The target is the ribosomal subunit interface protein from Bacilli, possibly a single domain of it: MIKYSIRGENIEVTEAIREYVETKLSKVEKYFNEEQELDTRVNLKVYREKTAKVEVTILIDSITLRAEDVSQDMYGSIDLVVDKIERQIRKNKTKIAKKYREKFQQVKFSQQNLRLSQMKKQ

The starting nanobody, numbered sequentially along its chain: QVQLVESGGGLVQAGGSLRLSCAASGFTFPIKGMYWYRQAPGKEREWVAAIFSRSGSREYADSVKGRFTISRDNAKNTVYLQMNSLKPEDTAVYYCYVISRDDYWGQGTQVTVSA

Predicted structure:
Amino acid sequence: MIKYSIRGENIEVTEAIREYVETKLSKVEKYFNEEQELDTRVNLKVYREKTAKVEVTILIDSITLRAEDVSQDMYGSIDLVVDKIERQIRKNKTKIAKKYREKFQQVKFSQQNLRLSQMKKQ
Amino acid sequence: QVQLVESGGGLVQAGGSLRLSCAASGFTFPIKGMYWYRQAPGKEREWVAAIFSRSGSREYADSVKGRFTISRDNAKNTVYLQMNSLKPEDTAVYYCYVISRDDYWGQGTQVTVSA
Repeated sequence: MIKYSIRGENIEVTEAIREYVETKLSKVEKYFNEEQELDTRVNLKVYREKTAKVEVTILIDSITLRAEDVSQDMYGSIDLVVDKIERQIRKNKTKIAKKYREKFQQVKFSQQNLRLSQMKKQ
Repeated sequence: QVQLVESGGGLVQAGGSLRLSCAASGFTFPIKGMYWYRQAPGKEREWVAAIFSRSGSREYADSVKGRFTISRDNAKNTVYLQMNSLKPEDTAVYYCYVISRDDYWGQGTQVTVSA
């Protein structure tokens, strides 16, 4: 699950921009379990030259993923940053997967013990 | 299996119109957004238009505003791009892009606008 905090600097965060950010970033969910929370901070900034900067920080347990980019328009900057974030996830795949497997093993072990206990009563 | 089937590309004279279609099938998770991108020879792929599932709103790149219209037929899971008043600089391969839980790119369809 991704928890978004989206802020604008010299720009109003419209519903259109918010939905573009959230929809584009949602594709990273495929790399994580639905039980994992991804605290995601997004800063959108517009400069006097009409260039747009996007900064994204994602906190996953003890892992921090961060990317930023600048281009001539906000939607383009969002696309670039999302691509950078996805590349960082791929680079950290073993580390992220190890933490996920450890959490999953703990849950699975508890569920197996509960099922075995219930089977003995029946 | 997810499939994106694009159609409607072709050769057209400047000032003409084309309608691109992208039929989406095989999705197990709700579609969150449907997009059109394009890539001209020697240029980077650029965003053209988007239609969002939550708000239903439509957004366009400045270069195509007033000339292009994105729309969606939810019953057919199909996104369209109506392109009017076409210019030679609109010549590109046009790509359908869909986000649900995962993201998917179409194969692209060529649009060529002759002077």

All structures and changes in binding described here are computed predictions, not measurements.

## Candidate 1: positions 52 and 103

The starting nanobody, our first reference, receives valine in place of Phe52 and asparagine in place of Asp103. Phe52, in CDR2, packs against target Glu19 and Tyr20, while Asp103, in CDR3, forms salt bridges with target Lys27 and Lys30. The calculation strongly disfavors the pair. No reliable pose emerges, and either the lost ring or the lost charge could be responsible.

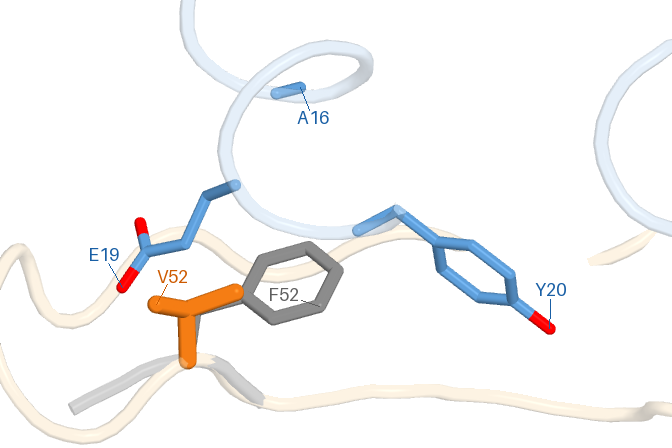
Valine (orange) in place of Phe52 (gray), overlaid on the reference pose, with target Ala16, Glu19 and Tyr20 (blue). These views use one predicted model apiece and draw its polar contacts as dashes; the discussion ignores those that don't recur across predictions.

## Candidate 2: position 99

Tyrosine goes in place of Ile99, a CDR3 residue resting on target Thr23 and Lys24. Predicted binding is sharply reduced. The complex cannot be placed with confidence, perhaps because a long, flat ring fits poorly where a compact branched side chain sat.

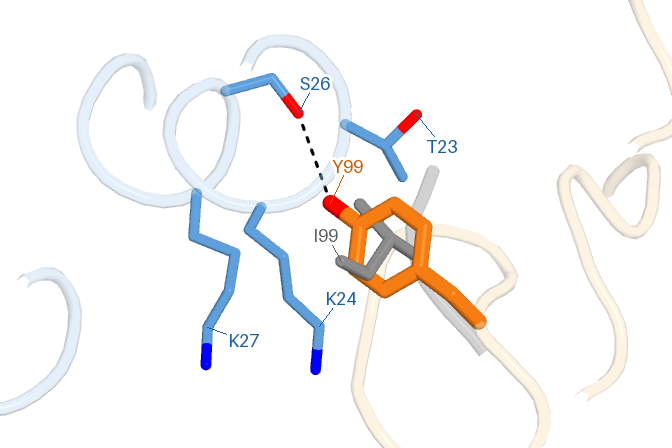
Tyrosine in place of Ile99, with target Thr23, Lys24, Ser26 and Lys27.

## Candidate 3: positions 32 and 99

Here alanine stands in place of Lys32, and serine in place of Ile99. Lys32, in CDR1, hydrogen-bonds to target Ser26 and pairs with Glu29; Ile99 lies against Thr23 and Lys24. The result is a large predicted loss, with no dependable pose. Both shorter side chains probably fall short of their partners.

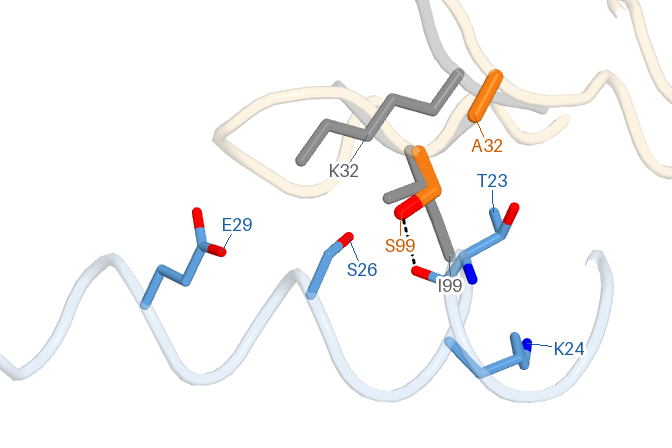
Serine in place of Ile99 and alanine in place of Lys32, with target Thr23, Lys24, Ser26 and Glu29.

## Candidate 4: positions 33 and 35

CDR1 takes glutamate in place of Gly33, which grazes target Thr23, and phenylalanine in place of Tyr35, which packs on target Tyr20 and Lys24. These mutations are predicted to be highly deleterious. The binding arrangement is uncertain: glutamate may crowd the target helix, or the tyrosine hydroxyl may be missed.

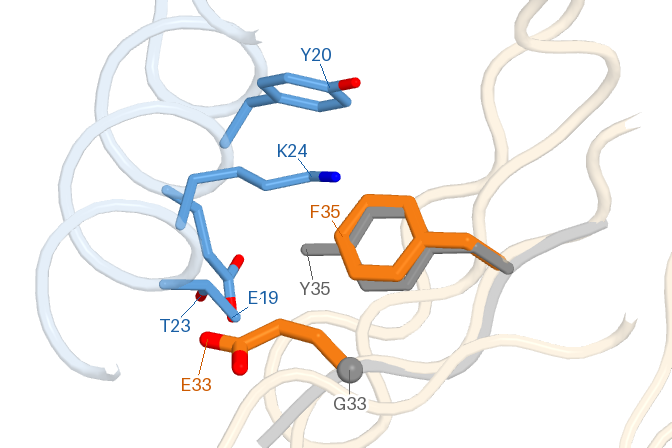
Phenylalanine in place of Tyr35 and glutamate in place of Gly33, overlaid on the reference pose, with target Glu19, Tyr20, Thr23 and Lys24.

## Candidate 5: positions 29 and 59

This candidate has serine in place of Phe29, which makes no lasting target contact, and tyrosine in place of Glu59, which touches target Ala16. The calculation strongly favors it, and it becomes the reference.

Tyr59 spreads across target Glu15, Ala16 and Glu19 and hydrogen-bonds to Glu19, although binder residues Lys32, Arg54 and Ser55 lose some contact. Removing a negative charge beside target glutamates may help. Ser29 makes no steady contact but could affect the shape of CDR1, so neither mutation can take sole credit.

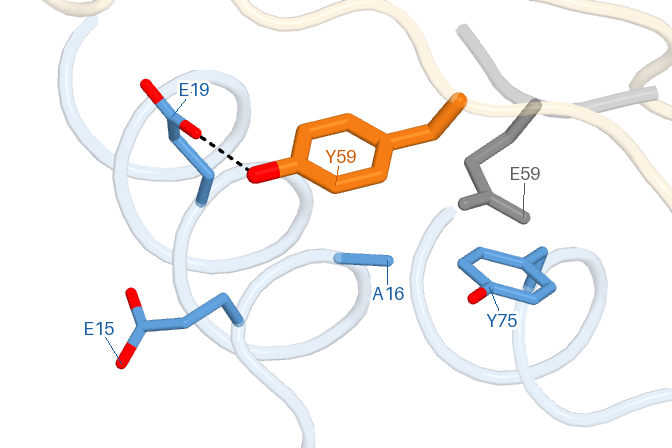
Tyrosine in place of Glu59, with target Glu15, Ala16, Glu19 and Tyr75.

## Candidate 6: positions 32 and 102

The mutations are leucine in place of Lys32, the partner of target Ser26 and Glu29, and glutamate in place of Asp102, which pairs with target Lys30. They are predicted to impair binding severely, and no credible pose is found. Leucine cannot reproduce lysine's polar bonds, while glutamate keeps the charge but may misplace it.

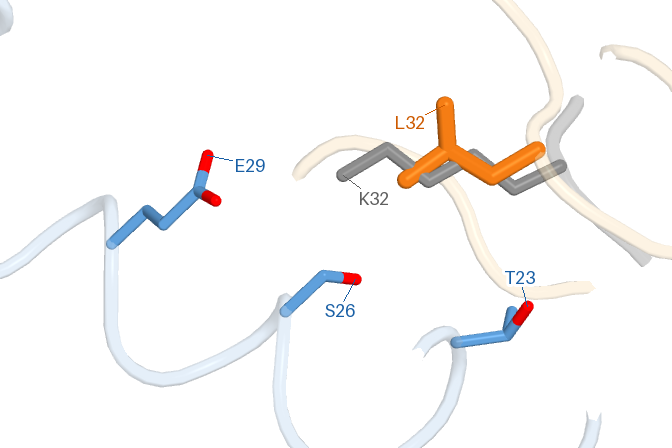
Leucine in place of Lys32, with target Thr23, Ser26 and Glu29.

## Candidate 7: positions 32 and 52

Arginine in place of Lys32 comes with asparagine in place of Phe52. The lysine bonds to target Ser26 and Glu29, and the phenylalanine covers target Glu19, Tyr20 and Thr23. Predicted binding falls steeply.

Arg32 retains both partners. Asn52 touches Glu19 and hydrogen-bonds to Thr23 but leaves Tyr20, and contacts shift elsewhere, with binder Ile99 losing Thr23. The missing aromatic ring is a plausible cause, though it is not tested alone.

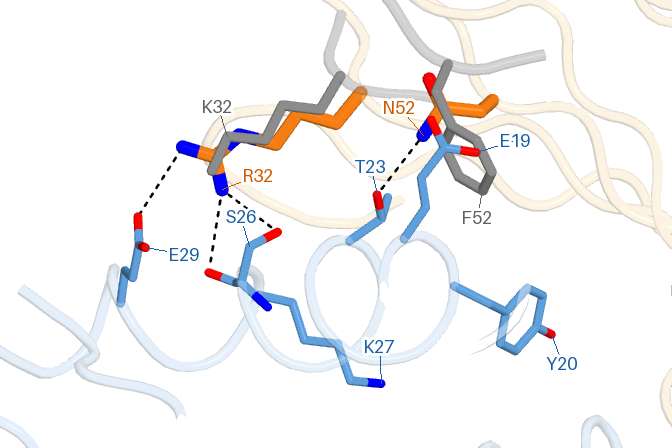
Arginine in place of Lys32 and asparagine in place of Phe52, with target Glu19, Tyr20, Thr23, Ser26, Lys27 and Glu29.

## Candidate 8: positions 35 and 59

Tryptophan goes in place of both Tyr35, which lies on target Tyr20 and Lys24, and Tyr59, which contacts target Glu15, Ala16 and Glu19. A large loss is predicted. Trp35 trades Tyr20 for Thr23, and Trp59 rests on Ala16 and Tyr75, giving up the hydrogen bond to Glu19. The larger rings seem to relocate the packing without improving it.

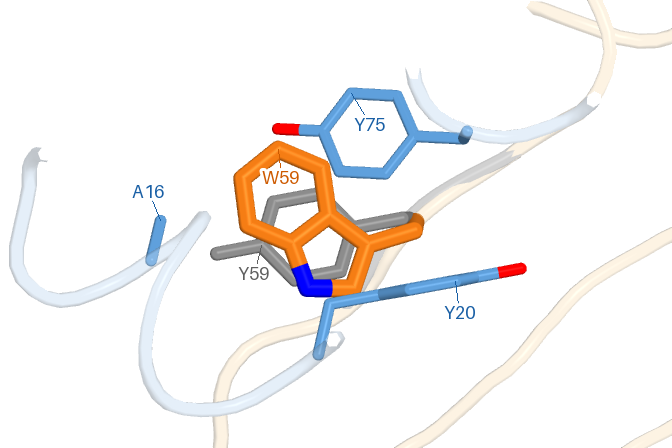
Tryptophan in place of Tyr59, with target Ala16, Tyr20 and Tyr75 and the reference overlaid on the new pose.

## Candidate 9: position 101

The sole mutation is glutamine in place of Arg101, a CDR3 residue leaning on target Lys30. It is heavily disfavored by the calculation. Gln101 still packs on Lys30, so the contacts do not explain the result.

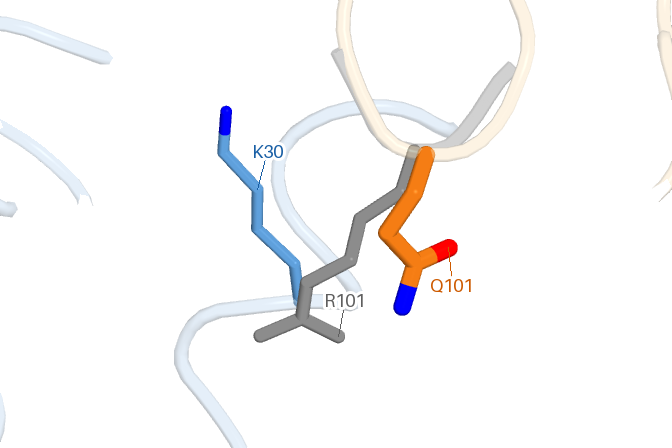
Glutamine in place of Arg101, with target Lys30 and the reference overlaid on the new pose.

## Candidate 10: position 57

CDR2 receives arginine in place of Ser57, which only brushes target Glu19. This is predicted to improve binding, and the candidate becomes the reference. Arg57 forms a salt bridge with target Glu15. Its length and positive charge likely let it exploit an acidic patch that serine hardly reaches.

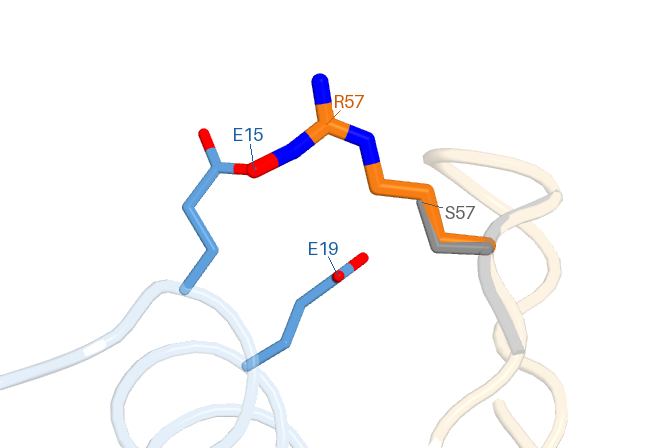
Arginine in place of Ser57, with target Glu15 and Glu19.

## Candidate 11: positions 35 and 57

Glutamine in place of Tyr35 is combined with asparagine in place of Arg57. The tyrosine packs on target Tyr20 and Lys24, and the arginine pairs with target Glu15. Predicted binding is greatly reduced, and the pose is unresolved. Losing both aromatic packing and a complementary charge is a likely explanation.

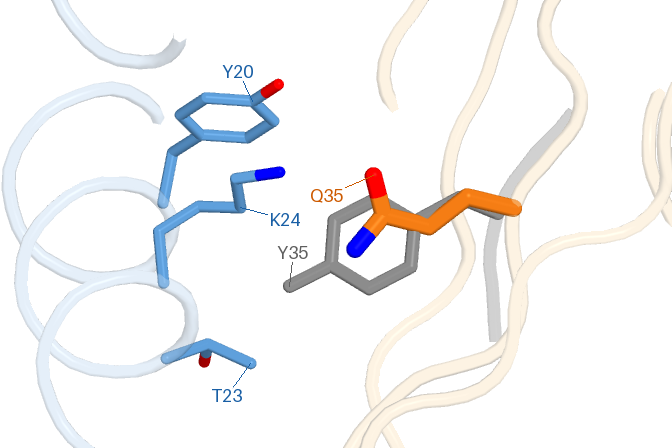
Glutamine in place of Tyr35, with target Tyr20, Thr23 and Lys24.

## Candidate 12: positions 33 and 99

This candidate carries tyrosine in place of Gly33, close to target Thr23, and asparagine in place of Ile99, which contacts Thr23 and Lys24. The combination is predicted to be strongly deleterious and yields no trustworthy pose. There may be little room at position 33, and polar asparagine is probably a poor substitute for isoleucine's hydrocarbon surface.

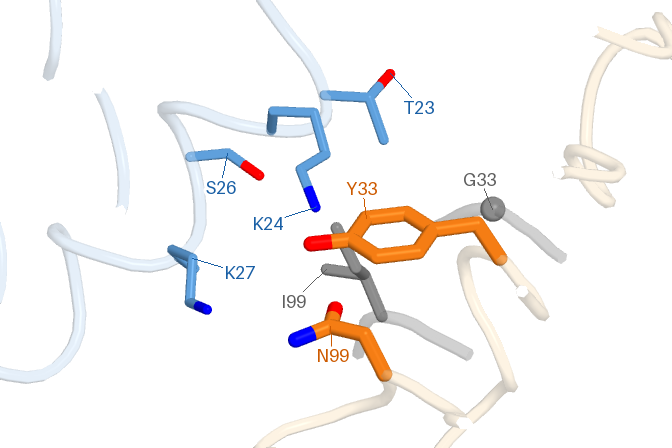
Tyrosine in place of Gly33 and asparagine in place of Ile99, with target Thr23, Lys24, Ser26 and Lys27.

## Candidate 13: positions 59 and 102

Lysine goes in place of Tyr59, which spans target Glu15, Ala16 and Glu19, and glutamate in place of Asp102, the partner of target Lys30. The calculation disfavors them by a wide margin, with no settled pose. Lysine might seem suited to the acidic patch, but its effect cannot be separated from that of Glu102, also present in candidate 6.

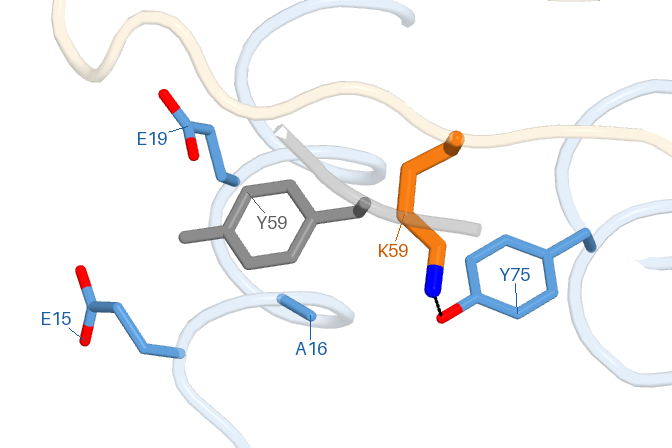
Lysine in place of Tyr59, with target Glu15, Ala16, Glu19 and Tyr75.

## Candidate 14: positions 35 and 55

The nanobody takes serine in place of Tyr35, which meets target Tyr20 and Lys24, and aspartate in place of Ser55, which hydrogen-bonds to target Glu19. A major predicted loss follows. No convincing pose is obtained; serine may leave a gap, and aspartate may repel Glu19.

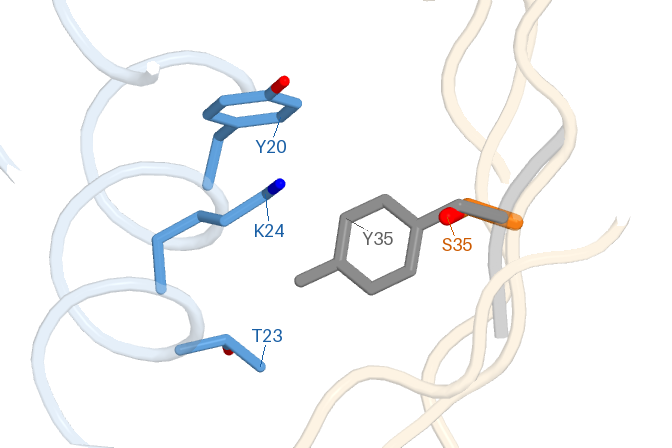
Serine in place of Tyr35, overlaid on the reference pose, with target Tyr20, Thr23 and Lys24.

## Candidate 15: positions 35 and 103

Tryptophan in place of Tyr35, the neighbor of target Tyr20 and Lys24, accompanies threonine in place of Asp103, which pairs with target Lys27. Together they are predicted to impair binding substantially.

Trp35 keeps the packing and adds a hydrogen bond to Tyr20, but binder Tyr37 loses its own bond to that residue, and CDR2 contacts rearrange. Thr103 touches Lys27 without a salt bridge. The added bulk or the missing charge could account for the loss.

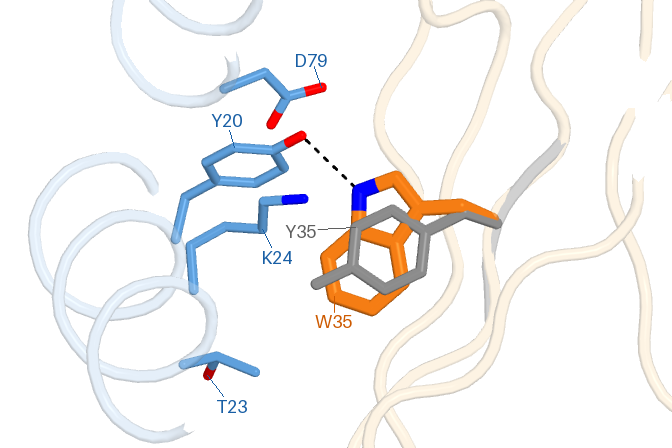
Tryptophan in place of Tyr35, with target Tyr20, Thr23, Lys24 and Asp79 and the reference overlaid on the new pose.

## Candidate 16: positions 52 and 59

The mutations are tyrosine in place of Phe52, which covers target Glu19, Tyr20 and Thr23, and glutamate in place of Tyr59, which contacts target Glu15, Ala16 and Glu19. The pair is predicted to be beneficial, and both are kept.

Tyr52 packs on Glu19 and Thr23, the restored Glu59 touches only Ala16, and binder Arg57 gains a salt bridge to Glu19. Withdrawing Tyr59 may free Glu19 for the arginine, which was absent in candidate 5. The best residue at one position can depend on its neighbors, though these two mutations are not tested separately.

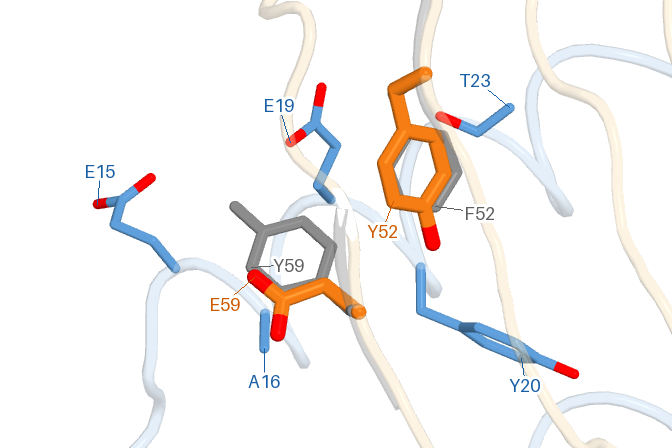
Tyrosine in place of Phe52 and glutamate in place of Tyr59, with target Glu15, Ala16, Glu19, Tyr20 and Thr23.

## What the predictions favor

Candidate 16 is the best overall, with a confidently modeled interface and a large predicted gain over the start. It carries serine in place of Phe29, tyrosine in place of Phe52 and arginine in place of Ser57.

Its sequence is: QVQLVESGGGLVQAGGSLRLSCAASGFTSPIKGMYWYRQAPGKEREWVAAIYSRSGRREYADSVKGRFTISRDNAKNTVYLQMNSLKPEDTAVYYCYVISRDDYWGQGTQVTVSA

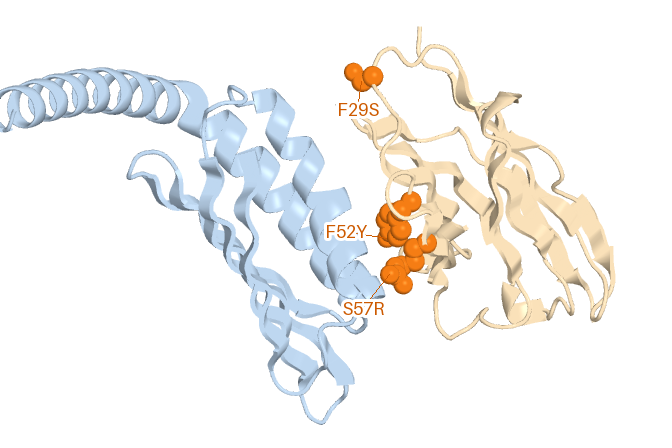
The final complex, with the target in pale blue, the nanobody in pale orange and side chains that differ from the start as orange spheres.

The predictions favor a binder that follows the changing chemistry of the target's helical surface. The acidic patch at target Glu15 and Glu19 suits binder Arg57, a hydrogen-bonding Ser55 and an aromatic ring at position 52. Position 59 accommodates tyrosine or glutamate, depending on context.

In the middle, target Tyr20, Thr23 and Lys24 call for closely fitted packing from binder Tyr35, Tyr97 and Ile99, supported by the untested framework residues Tyr37 and Trp47. Farther along, charges match: binder Lys32 meets target Glu29, while binder Asp103 and Asp102 meet target Lys27 and Lys30.

The clearest changes to avoid, each tested alone, are tyrosine in place of Ile99 and glutamine in place of Arg101. On the weaker evidence of paired mutations, the predictions also argue against replacing Tyr35, enlarging Gly33, putting small polar residues at position 99, removing the ring at 52, placing an acid at 55, or disturbing the salt bridges.